The starting design was an antibody Fv that had no well-defined position on its target, the acyl carrier protein of Streptococcus. All structures and binding outcomes described here came from computational prediction, and none was measured.

Target: MIFNKMAEVVRGQVKNPDLTLTTSMDIQKDLGLDSIELVELIIDLEEAFQLSIPDEDVEDLASLGELADYLNNRIN

Starting design: VH: QVQLVQSGAEVKKPGASVKVSCKGSGYTLEYPVYHWVRQAPGQRLEWIGEIDTLFLNPYYNQKFKGRVTLTVDISASTAYMELSSLRSEDTAVYYCARAGGEDYNSGTLGVWGQGTLVTVSS VL: DVVMTQSPLSLPVTPGEPASISCRSSQSLLHRKRNSLLNWYLQKPGQSPQLLIYGVSNRASGVPDRFSGSGSGTDFTLKISRVEAEDVGVYYCMQSFEFPYTFGQGTKVEIK

Co-folded model of the target and the binder:
Amino acid sequence: MIFNKMAEVVRGQVKNPDLTLTTSMDIQKDLGLDSIELVELIIDLEEAFQLSIPDEDVEDLASLGELADYLNNRIN
Amino acid sequence: QVQLVQSGAEVKKPGASVKVSCKGSGYTLEYPVYHWVRQAPGQRLEWIGEIDTLFLNPYYNQKFKGRVTLTVDISASTAYMELSSLRSEDTAVYYCARAGGEDYNSGTLGVWGQGTLVTVSS
Amino acid sequence: DVVMTQSPLSLPVTPGEPASISCRSSQSLLHRKRNSLLNWYLQKPGQSPQLLIYGVSNRASGVPDRFSGSGSGTDFTLKISRVEAEDVGVYYCMQSFEFPYTFGQGTKVEIK
């Protein structure tokens, strides 16, 4: 449930709609996002999950797996 | 602790296939990634690929030319690597590995299986 | 593919003396906000590899503090401040920055 919602938001930001997402992928480098697009991804996640995600938390997140765990911990 | 126990040694002829299992137990990450690495006699470690348990998607080292298939059975905590069209140069110890409990960096191989020797003799 | 190059390939050591192993990548492993995705493994004779250092400089659980890692970008170093007999084996660096993940050639550390 959480990963489906996260995956939907991530897919809305990636340039290649056929990109196969894996937990190892970096949330910026492997998704092909520039700095502005990364900020947009975070804003979209905040809206989708009704959360505030501090910049300091974002700096500690590298992979899609880390993002999923972070969101799961913030909701539960 | 997380432990990975692999299936036993295999002896195969060229052209055959082998399927190695890797059963995980103990504490697990929410979304573990199973990696496969091999080591031919006297050679360096070589990464074969990975399969995650979040998206259920494998990623393969292109060197294996579509001969490898990675799968996972989440309910059994078991990962599988199947390598087809075996050649003598595929003789190696095959390891499964994954991150330890505190580290979501899927490229950090904190826990390793005991290894499975696959011998391909012509 | 990112090529990882280790030096030396063979390192005879005297117990109690320091040792140093170099690892160089063919491209920068620099991550935007965190340490490079560069790890070190030890494979003792007859054993599976074991993680020593992750993210350049973080010791894995149970790894003695005589092991330390450093480096940035393309140049990385593993140091053993005082080598012990149990430290013999082959040391590998590994990058997990770009697929396919790749290892160095290995550095065989042995007692002379």
């Amino acid at each position: 449930m959480i990963f489906n919602k996260m995956a939907e938001v991530v897919r809305g930001q990636v340039k290649n709609p056929d990109l196969t997402l894996t937990t190892s992928m970096d949330i910026q480098k492997d998704l092909g996002l520039d700095s502005i697009e990364l900020v947009e991804l975070i804003i979209d996640l905040e809206e989708a999950f009704q959360l505030s995600i501090p910049d300091e938390d974002v700096e500690d997140l590298a992979s899609l797996g880390e993002l999923a765990d972070y969101l799961n911990n913030r909701i539960n | 602790q997380v432990q990975l126990v692999q299936s036993g040694a295999e002896v195969k002829k060229p052209g055959a296939s082998v399927k190695v299992s890797c059963k995980g137990s103990g504490y697990t990450l929410e979304y573990p990634v199973y990696h496969w690495v091999r080591q031919a006699p006297g050679q360096r470690l070589e990464w074969i690929g990975e399969i995650d348990t979040l998206f259920l998607n494998p990623y393969y080292n292109q060197k294996f030319k579509g001969r490898v298939t990675l799968t996972v059975d989440i309910s059994a905590s078991t990962a599988y690597m199947e390598l087809s069209s075996l050649r003598s140069e595929d003789t190696a110890v095959y390891y499964c590995a994954r991150a330890g409990g505190e580290d979501y960096n899927s490229g950090t191989l904190g826990v390793w299986g005991q290894g499975t020797l696959v011998t391909v003799s012509s | 593919d990112v090529v990882m190059t280790q030096s030396p390939l063979s390192l005879p050591v005297t117990p109690g003396e320091p040792a140093s192993i170099s690892c160089r990548s063919s491209q920068s492993l620099l991550h935007r906000k965190r340490n490079s995705l560069l790890n070190w493994y030890l494979q003792k004779p007859g054993q599976s590899p074991q993680l020593l250092i992750y993210g350049v400089s973080n010791r894995a659980s149970g790894v003695p503090d005589r092991f330390s890692g450093s480096g940035s970008g393309t140049d990385f170093t593993l140091k053993i401040s005082r080598v012990e007999a149990e430290d013999v084996g082959v040391y590998y660096c590994m990058q997990s920055f770009e697929f396919p993940y790749t290892f160095g050639q290995g550095t065989k550390v042995e007692i002379k």

The prefixes H: and L: mark the antibody's heavy and light chains, each numbered sequentially, and residues without a prefix belong to the target. Each round made one or more replacements in the reference, meaning the best design up to that point, and was judged against it.

Round 1 tried H:N105Y+L:H31M and gave a far better predicted binder, which became the reference. The antibody now settled into a defined position. In CDR-H3, H:Y105 lay against T23 and the helix residues G65, E66 and D69, hydrogen-bonding to D69 and, through its backbone, to S24. L:M31 in CDR-L1 only grazed D26. Tyrosine can cover a surface with its ring while its hydroxyl reaches a carboxylate, although this round alone could not divide the credit.

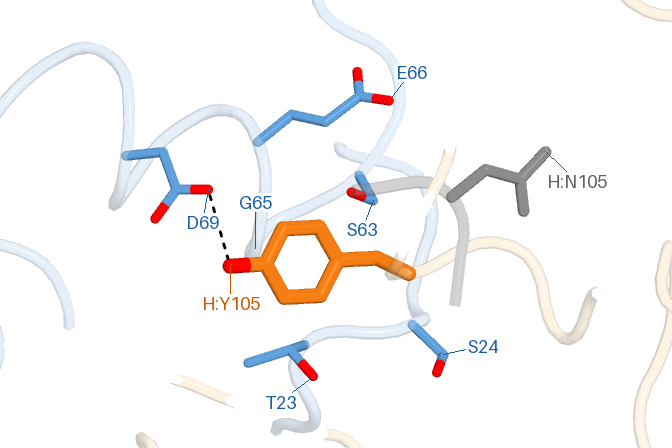
H:N105Y is shown with T23, S24, G65, E66 and D69, with the old side chain gray, the new one orange and target residues blue. Throughout, dashed lines are the polar contacts of just the one model drawn; the text counts only contacts that most of the models share.

In round 2, H:F55I+H:Y105Q scored below the reference and was dropped. H:F55 in CDR-H2 had nestled among M6, L21, T22, T23 and L64. The variant sat differently on the target, with H:I55 against Q28 and H:Q105 lacking a consistent partner. Removing both aromatic rings probably cost the antibody its anchoring, but their separate roles were unresolved.

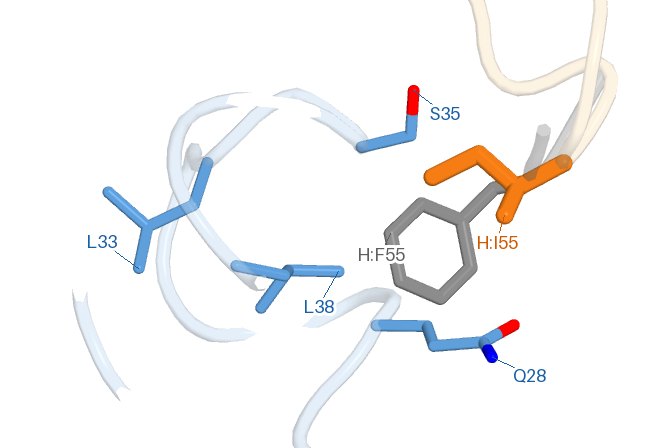
H:F55I is shown near Q28, L33, S35 and L38, with the old binder superimposed on the new pose.

Round 3 tested H:F55S, which was predicted to be strongly deleterious and was not kept. The antibody could no longer be placed reliably. Serine is small and polar, so it presumably could not fill the largely nonpolar space that phenylalanine had occupied between M6, L21 and L64.

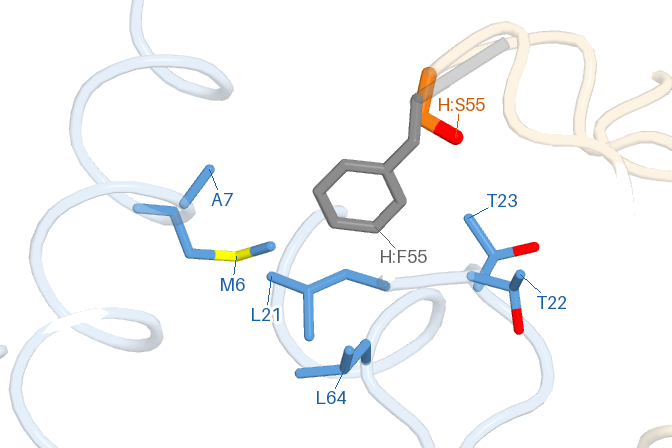
H:F55S is overlaid on the earlier pose, among M6, A7, L21, T22, T23 and L64.

H:D52Y, in round 4, made a far poorer predicted binder, and the reference stood. H:D52 in CDR-H2 had rested against T23 and hydrogen-bonded to its backbone, whereas the variant found no dependable orientation. A short carboxylate suits a close approach to the main chain, where tyrosine was probably too bulky.

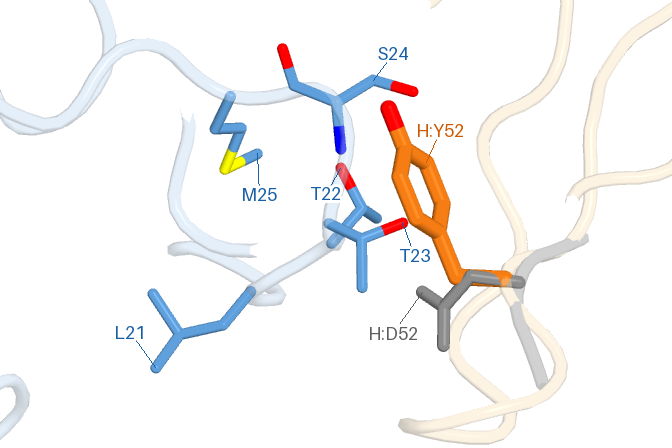
H:D52Y is overlaid on the earlier pose, beside the target stretch from L21 to M25.

With L:M31H in round 5, the modelled interaction got stronger, and the replacement was carried forward. The restored histidine hydrogen-bonded to D26, which methionine had merely brushed, and a polar ring is a plausible match for an acidic neighbour. This new reference differed from the start only by H:N105Y, so the large gain of round 1 could now be assigned to the tyrosine.

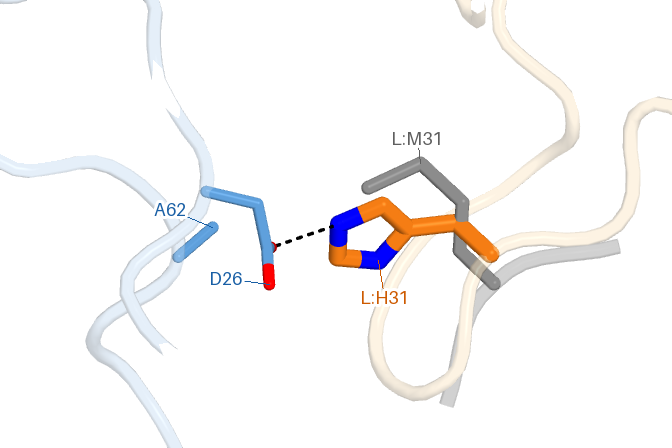
L:M31H is shown with D26 and A62.

Round 6 introduced H:Y31I in CDR-H1, which was expected to hurt and was set aside. Tyrosine had leaned on F3, while isoleucine met T23 instead. H:F55 gained contact with A7, and H:E30 no longer sat near the like charge of D69. However, the hydrogen bonds from the H:Y105 backbone to S24 and from L:R34 to the D60 backbone disappeared. The losses apparently outweighed the gains.

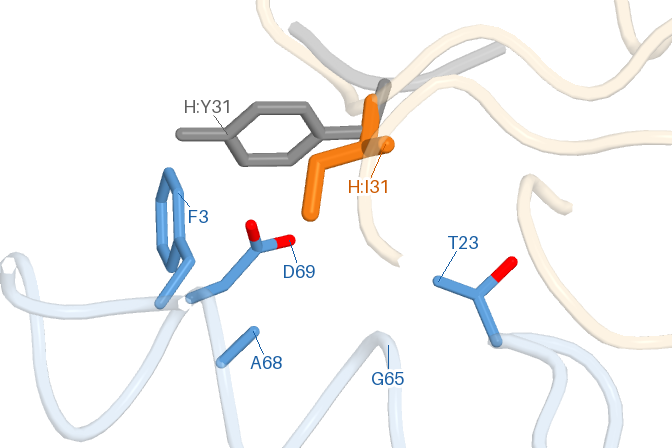
H:Y31I is shown with F3, T23, G65, A68 and D69.

The pair H:P58T+L:H31K scored far below the reference in round 7 and was discarded. H:P58 had only skimmed T20 and T22, and L:H31 had hydrogen-bonded to D26. With both replaced, the antibody had no clear placement, and either change could have been responsible.

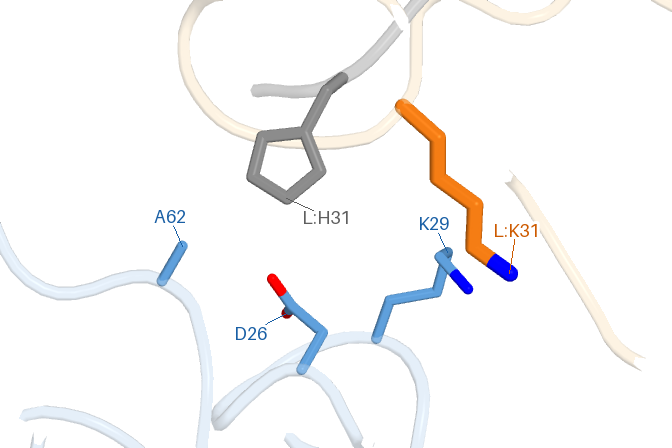
L:H31K is overlaid on the earlier pose, near D26, K29 and A62.

Round 8 brought H:N57E, which was predicted to be beneficial and entered the reference. Asparagine had touched T20 and hydrogen-bonded to the L21 backbone. Glutamate kept that bond and formed a salt bridge with R11, which its extra length and negative charge probably made possible. Nearby, H:Y59 took up contact with T20, H:E50 gained a hydrogen bond to T22 and H:F55 reached A7, suggesting a closer fit across CDR-H2.

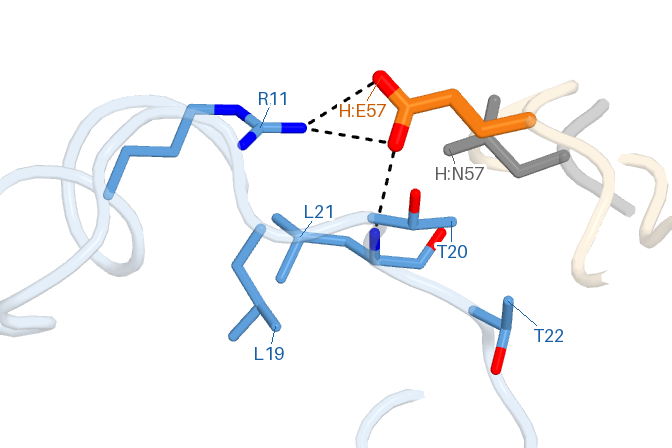
H:N57E is shown with R11, L19, T20, L21 and T22.

In round 9, H:P58T alone gave a much poorer predicted binder and was rejected. The antibody lost its defined position, a result that proline's faint contact with T20 did not explain. Proline restricts the backbone and may have held CDR-H2 in a suitable shape. This replacement could have accounted for round 7, leaving the effect of L:H31K unknown.

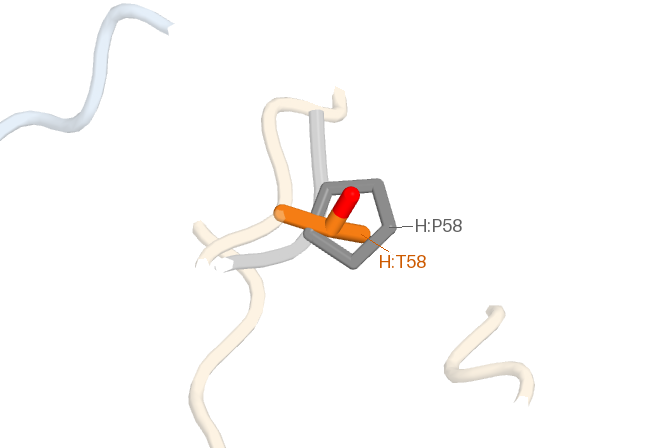
H:P58T is overlaid on the earlier pose, with no target residue near enough to be drawn.

Round 10 combined H:Y31F+L:R32D, and the modelled interaction got weaker, so neither was retained. H:F31 still met F3 and also reached A68 and D69. In the light chain, the salt bridge from L:R32 to D26 vanished, and aspartate found no lasting partner. Reversing a charge beside an acidic residue was a likely cause, though it was not tested separately.

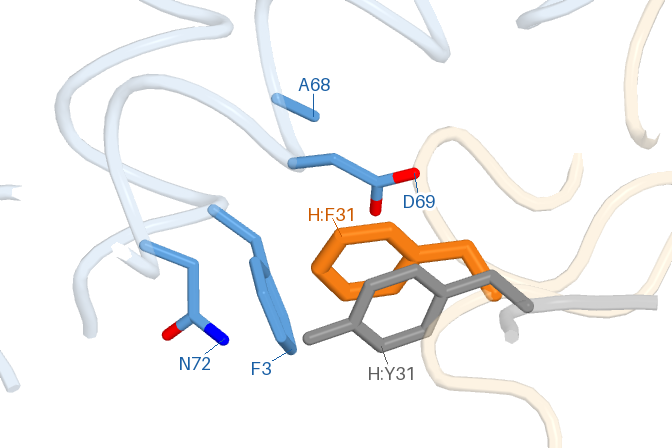
H:Y31F is shown with F3, A68, D69 and N72.

H:Y31L scored above the reference in round 11 and was adopted. Leucine lay against F3 just as tyrosine had, and the new contacts arose elsewhere: H:D52 with T22, H:L54 with A7 and L:R32 with Q28. A smaller hydrophobic side chain may have satisfied F3 while letting the other loops settle closer.

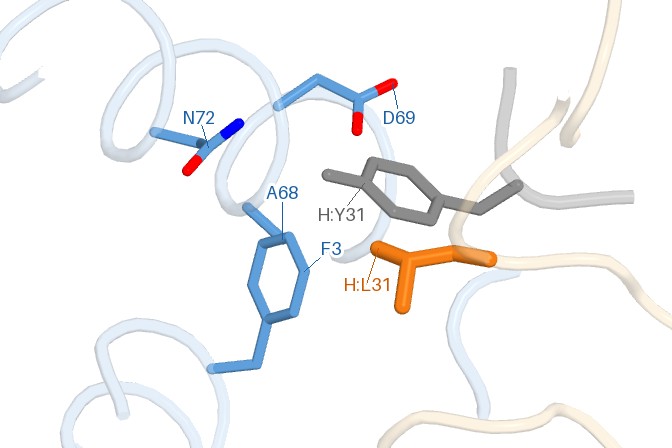
H:Y31L is shown with F3, A68, D69 and N72.

Round 12 tried H:F55E, which was expected to hurt badly and went no further. Phenylalanine had been surrounded by A7, V10, L21, T22, T23 and L64, and with glutamate no reliable complex emerged. Burying a charge among such neighbours is costly, which probably explained why glutamate suited position H:57, beside R11, but not this one.

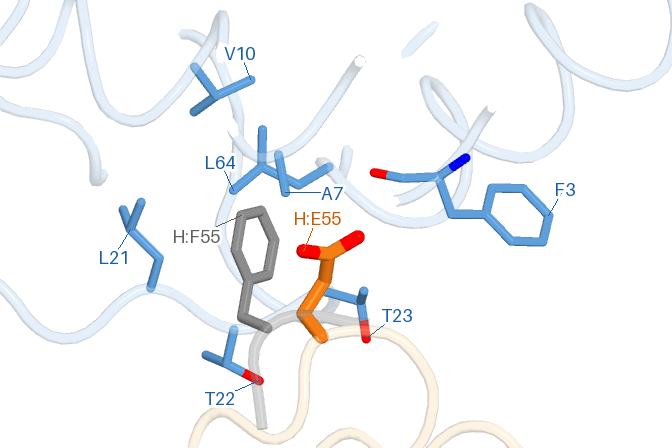
H:F55E is overlaid on the earlier pose, among A7, V10, L21, T22, T23 and L64.

In round 13, H:L31V produced a poorer predicted binder, and leucine stayed. Valine kept contact with F3 and added T23, but H:D52 lost its contact with T22. Like isoleucine in round 6, valine branches next to the backbone and touched T23, hinting that this shape fitted less well than leucine's.

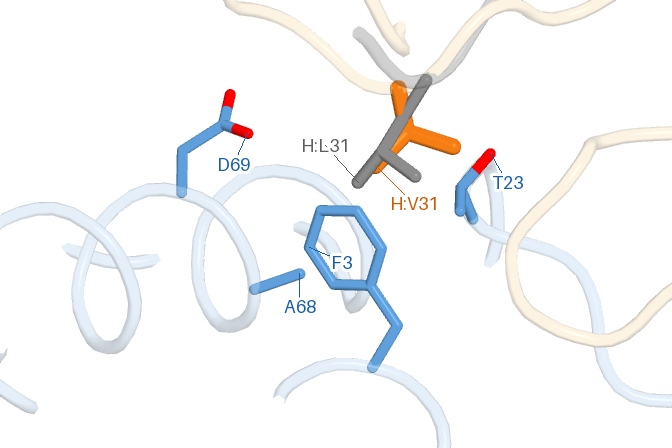
H:L31V is shown with F3, T23, A68 and D69.

L:R34H, in round 14, was predicted to be roughly neutral, leaving the reference unchanged. Arginine's salt bridge with E66 gave way to glancing contacts with A62 and E66. Meanwhile, L:K33 stopped resting on E59, took over the bridge to E66, met A62 and hydrogen-bonded to the D60 backbone. The neighbouring positive charge appeared to compensate for the one removed.

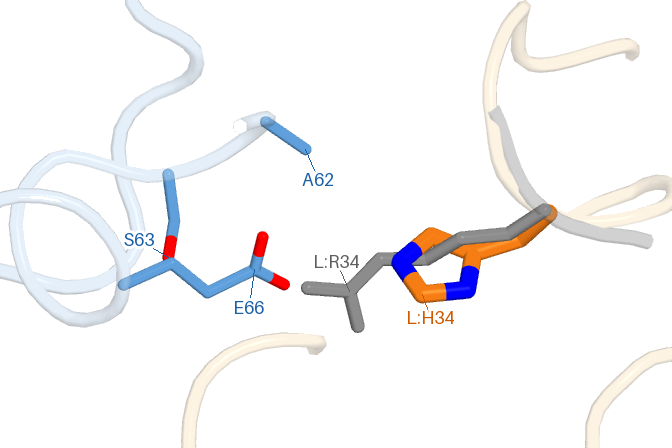
L:R34H is shown with A62, S63 and E66.

Round 15 tested H:L31F, which scored below the reference and was not carried forward. Contact with F3 persisted and L:R34 gained A62, but H:D52 parted from T22 and H:L54 from A7. Both lost contacts had arrived with leucine, supporting the idea that an aromatic ring here held CDR-H2 a little farther from the target.

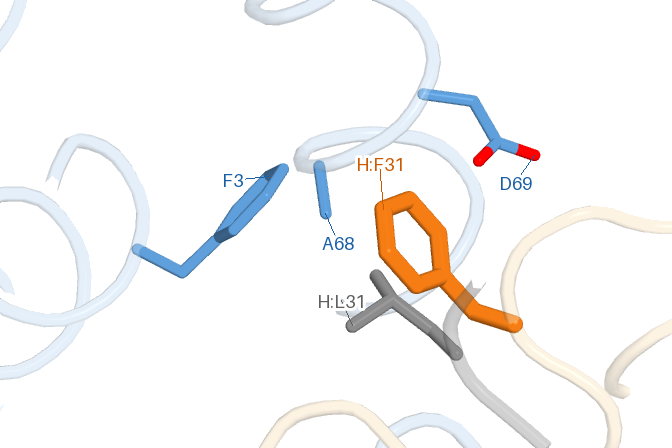
H:L31F is shown with F3, A68 and D69.

With H:Y105S in round 16, the modelled interaction got much weaker, so tyrosine remained. Serine only just reached E66, giving up the ring's broad contact with T23, G65, E66 and D69 as well as the hydrogen bond to D69. A hydroxyl seemed to be of little use without the ring that carried it to the helix.

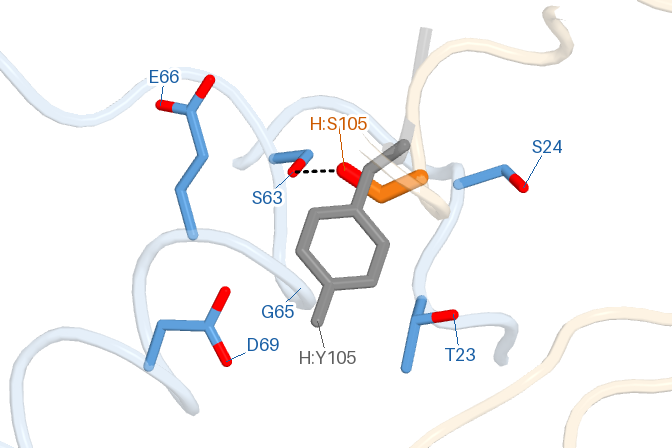
H:Y105S is shown with T23, S24, G65, E66 and D69.

Round 17 applied H:D52Y to the current reference, where it was again predicted to be strongly deleterious and was dropped. Aspartate had by now lain against both T22 and T23 while bonding to the T23 backbone. Tyrosine once more left the antibody without a settled position, suggesting that the intervening replacements had made no room for it.

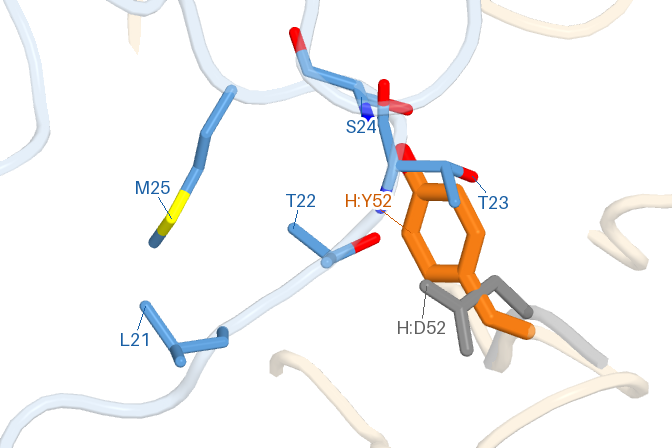
H:D52Y is overlaid on the earlier pose, alongside L21, T22, T23, S24 and M25.

In round 18, H:F55M gave a far poorer predicted binder and was rejected. Methionine made no consistent contact with the target, and the contacts of H:D52 with T22 and H:L54 with A7 also went. Hydrophobicity alone therefore seemed insufficient, and the site around V10, L21 and L64 probably favored a flat, rigid ring over a flexible chain.

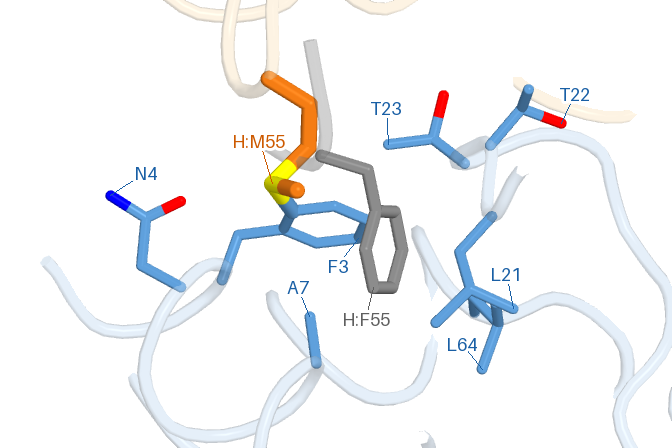
H:F55M is shown with F3, A7, L21, T22, T23 and L64.

The best design overall was the reference established in round 11. It carried H:Y31L+H:N57E+H:N105Y and was a far better predicted binder than the start, with a confidently modelled interface.

Final design: VH: QVQLVQSGAEVKKPGASVKVSCKGSGYTLELPVYHWVRQAPGQRLEWIGEIDTLFLEPYYNQKFKGRVTLTVDISASTAYMELSSLRSEDTAVYYCARAGGEDYYSGTLGVWGQGTLVTVSS VL: DVVMTQSPLSLPVTPGEPASISCRSSQSLLHRKRNSLLNWYLQKPGQSPQLLIYGVSNRASGVPDRFSGSGSGTDFTLKISRVEAEDVGVYYCMQSFEFPYTFGQGTKVEIK

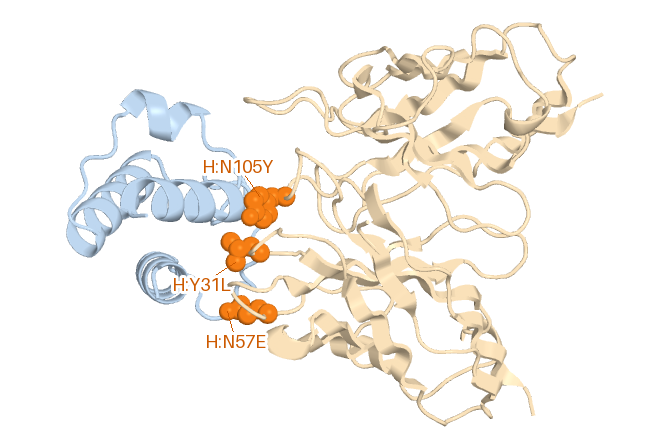
The whole final complex is shown with the target pale blue, the binder pale orange and the side chains that differ from the start as orange spheres.

Against this target, the predictions favored aromatic anchors on the heavy chain: phenylalanine at H:55 among A7, V10, L21 and L64, and tyrosine at H:105 across the helix bearing G65, E66 and D69. Leucine was the best partner tried for F3 at H:31. Acidic side chains suited the target loop from L21 to S24, with H:E50 bonding to T22 and S24, a compact aspartate at H:52 meeting the T23 backbone, and glutamate at H:57 linking the L21 backbone to R11. On the light chain, the predictions favored a hydrogen-bonding histidine at L:31 and appeared to favor positive charges facing D26 and E66, although the partner for E66 could come from either L:33 or L:34.

The changes to avoid, according to the same predictions, were small, charged or flexible substitutes for the aromatic anchors, a bulky ring at H:52, and aromatic or beta-branched side chains at H:31. An acid at L:32 was probably unfavorable too. Proline at H:58 was worth keeping even though it scarcely met the target, perhaps because it shaped the loop that carried so much of the interface.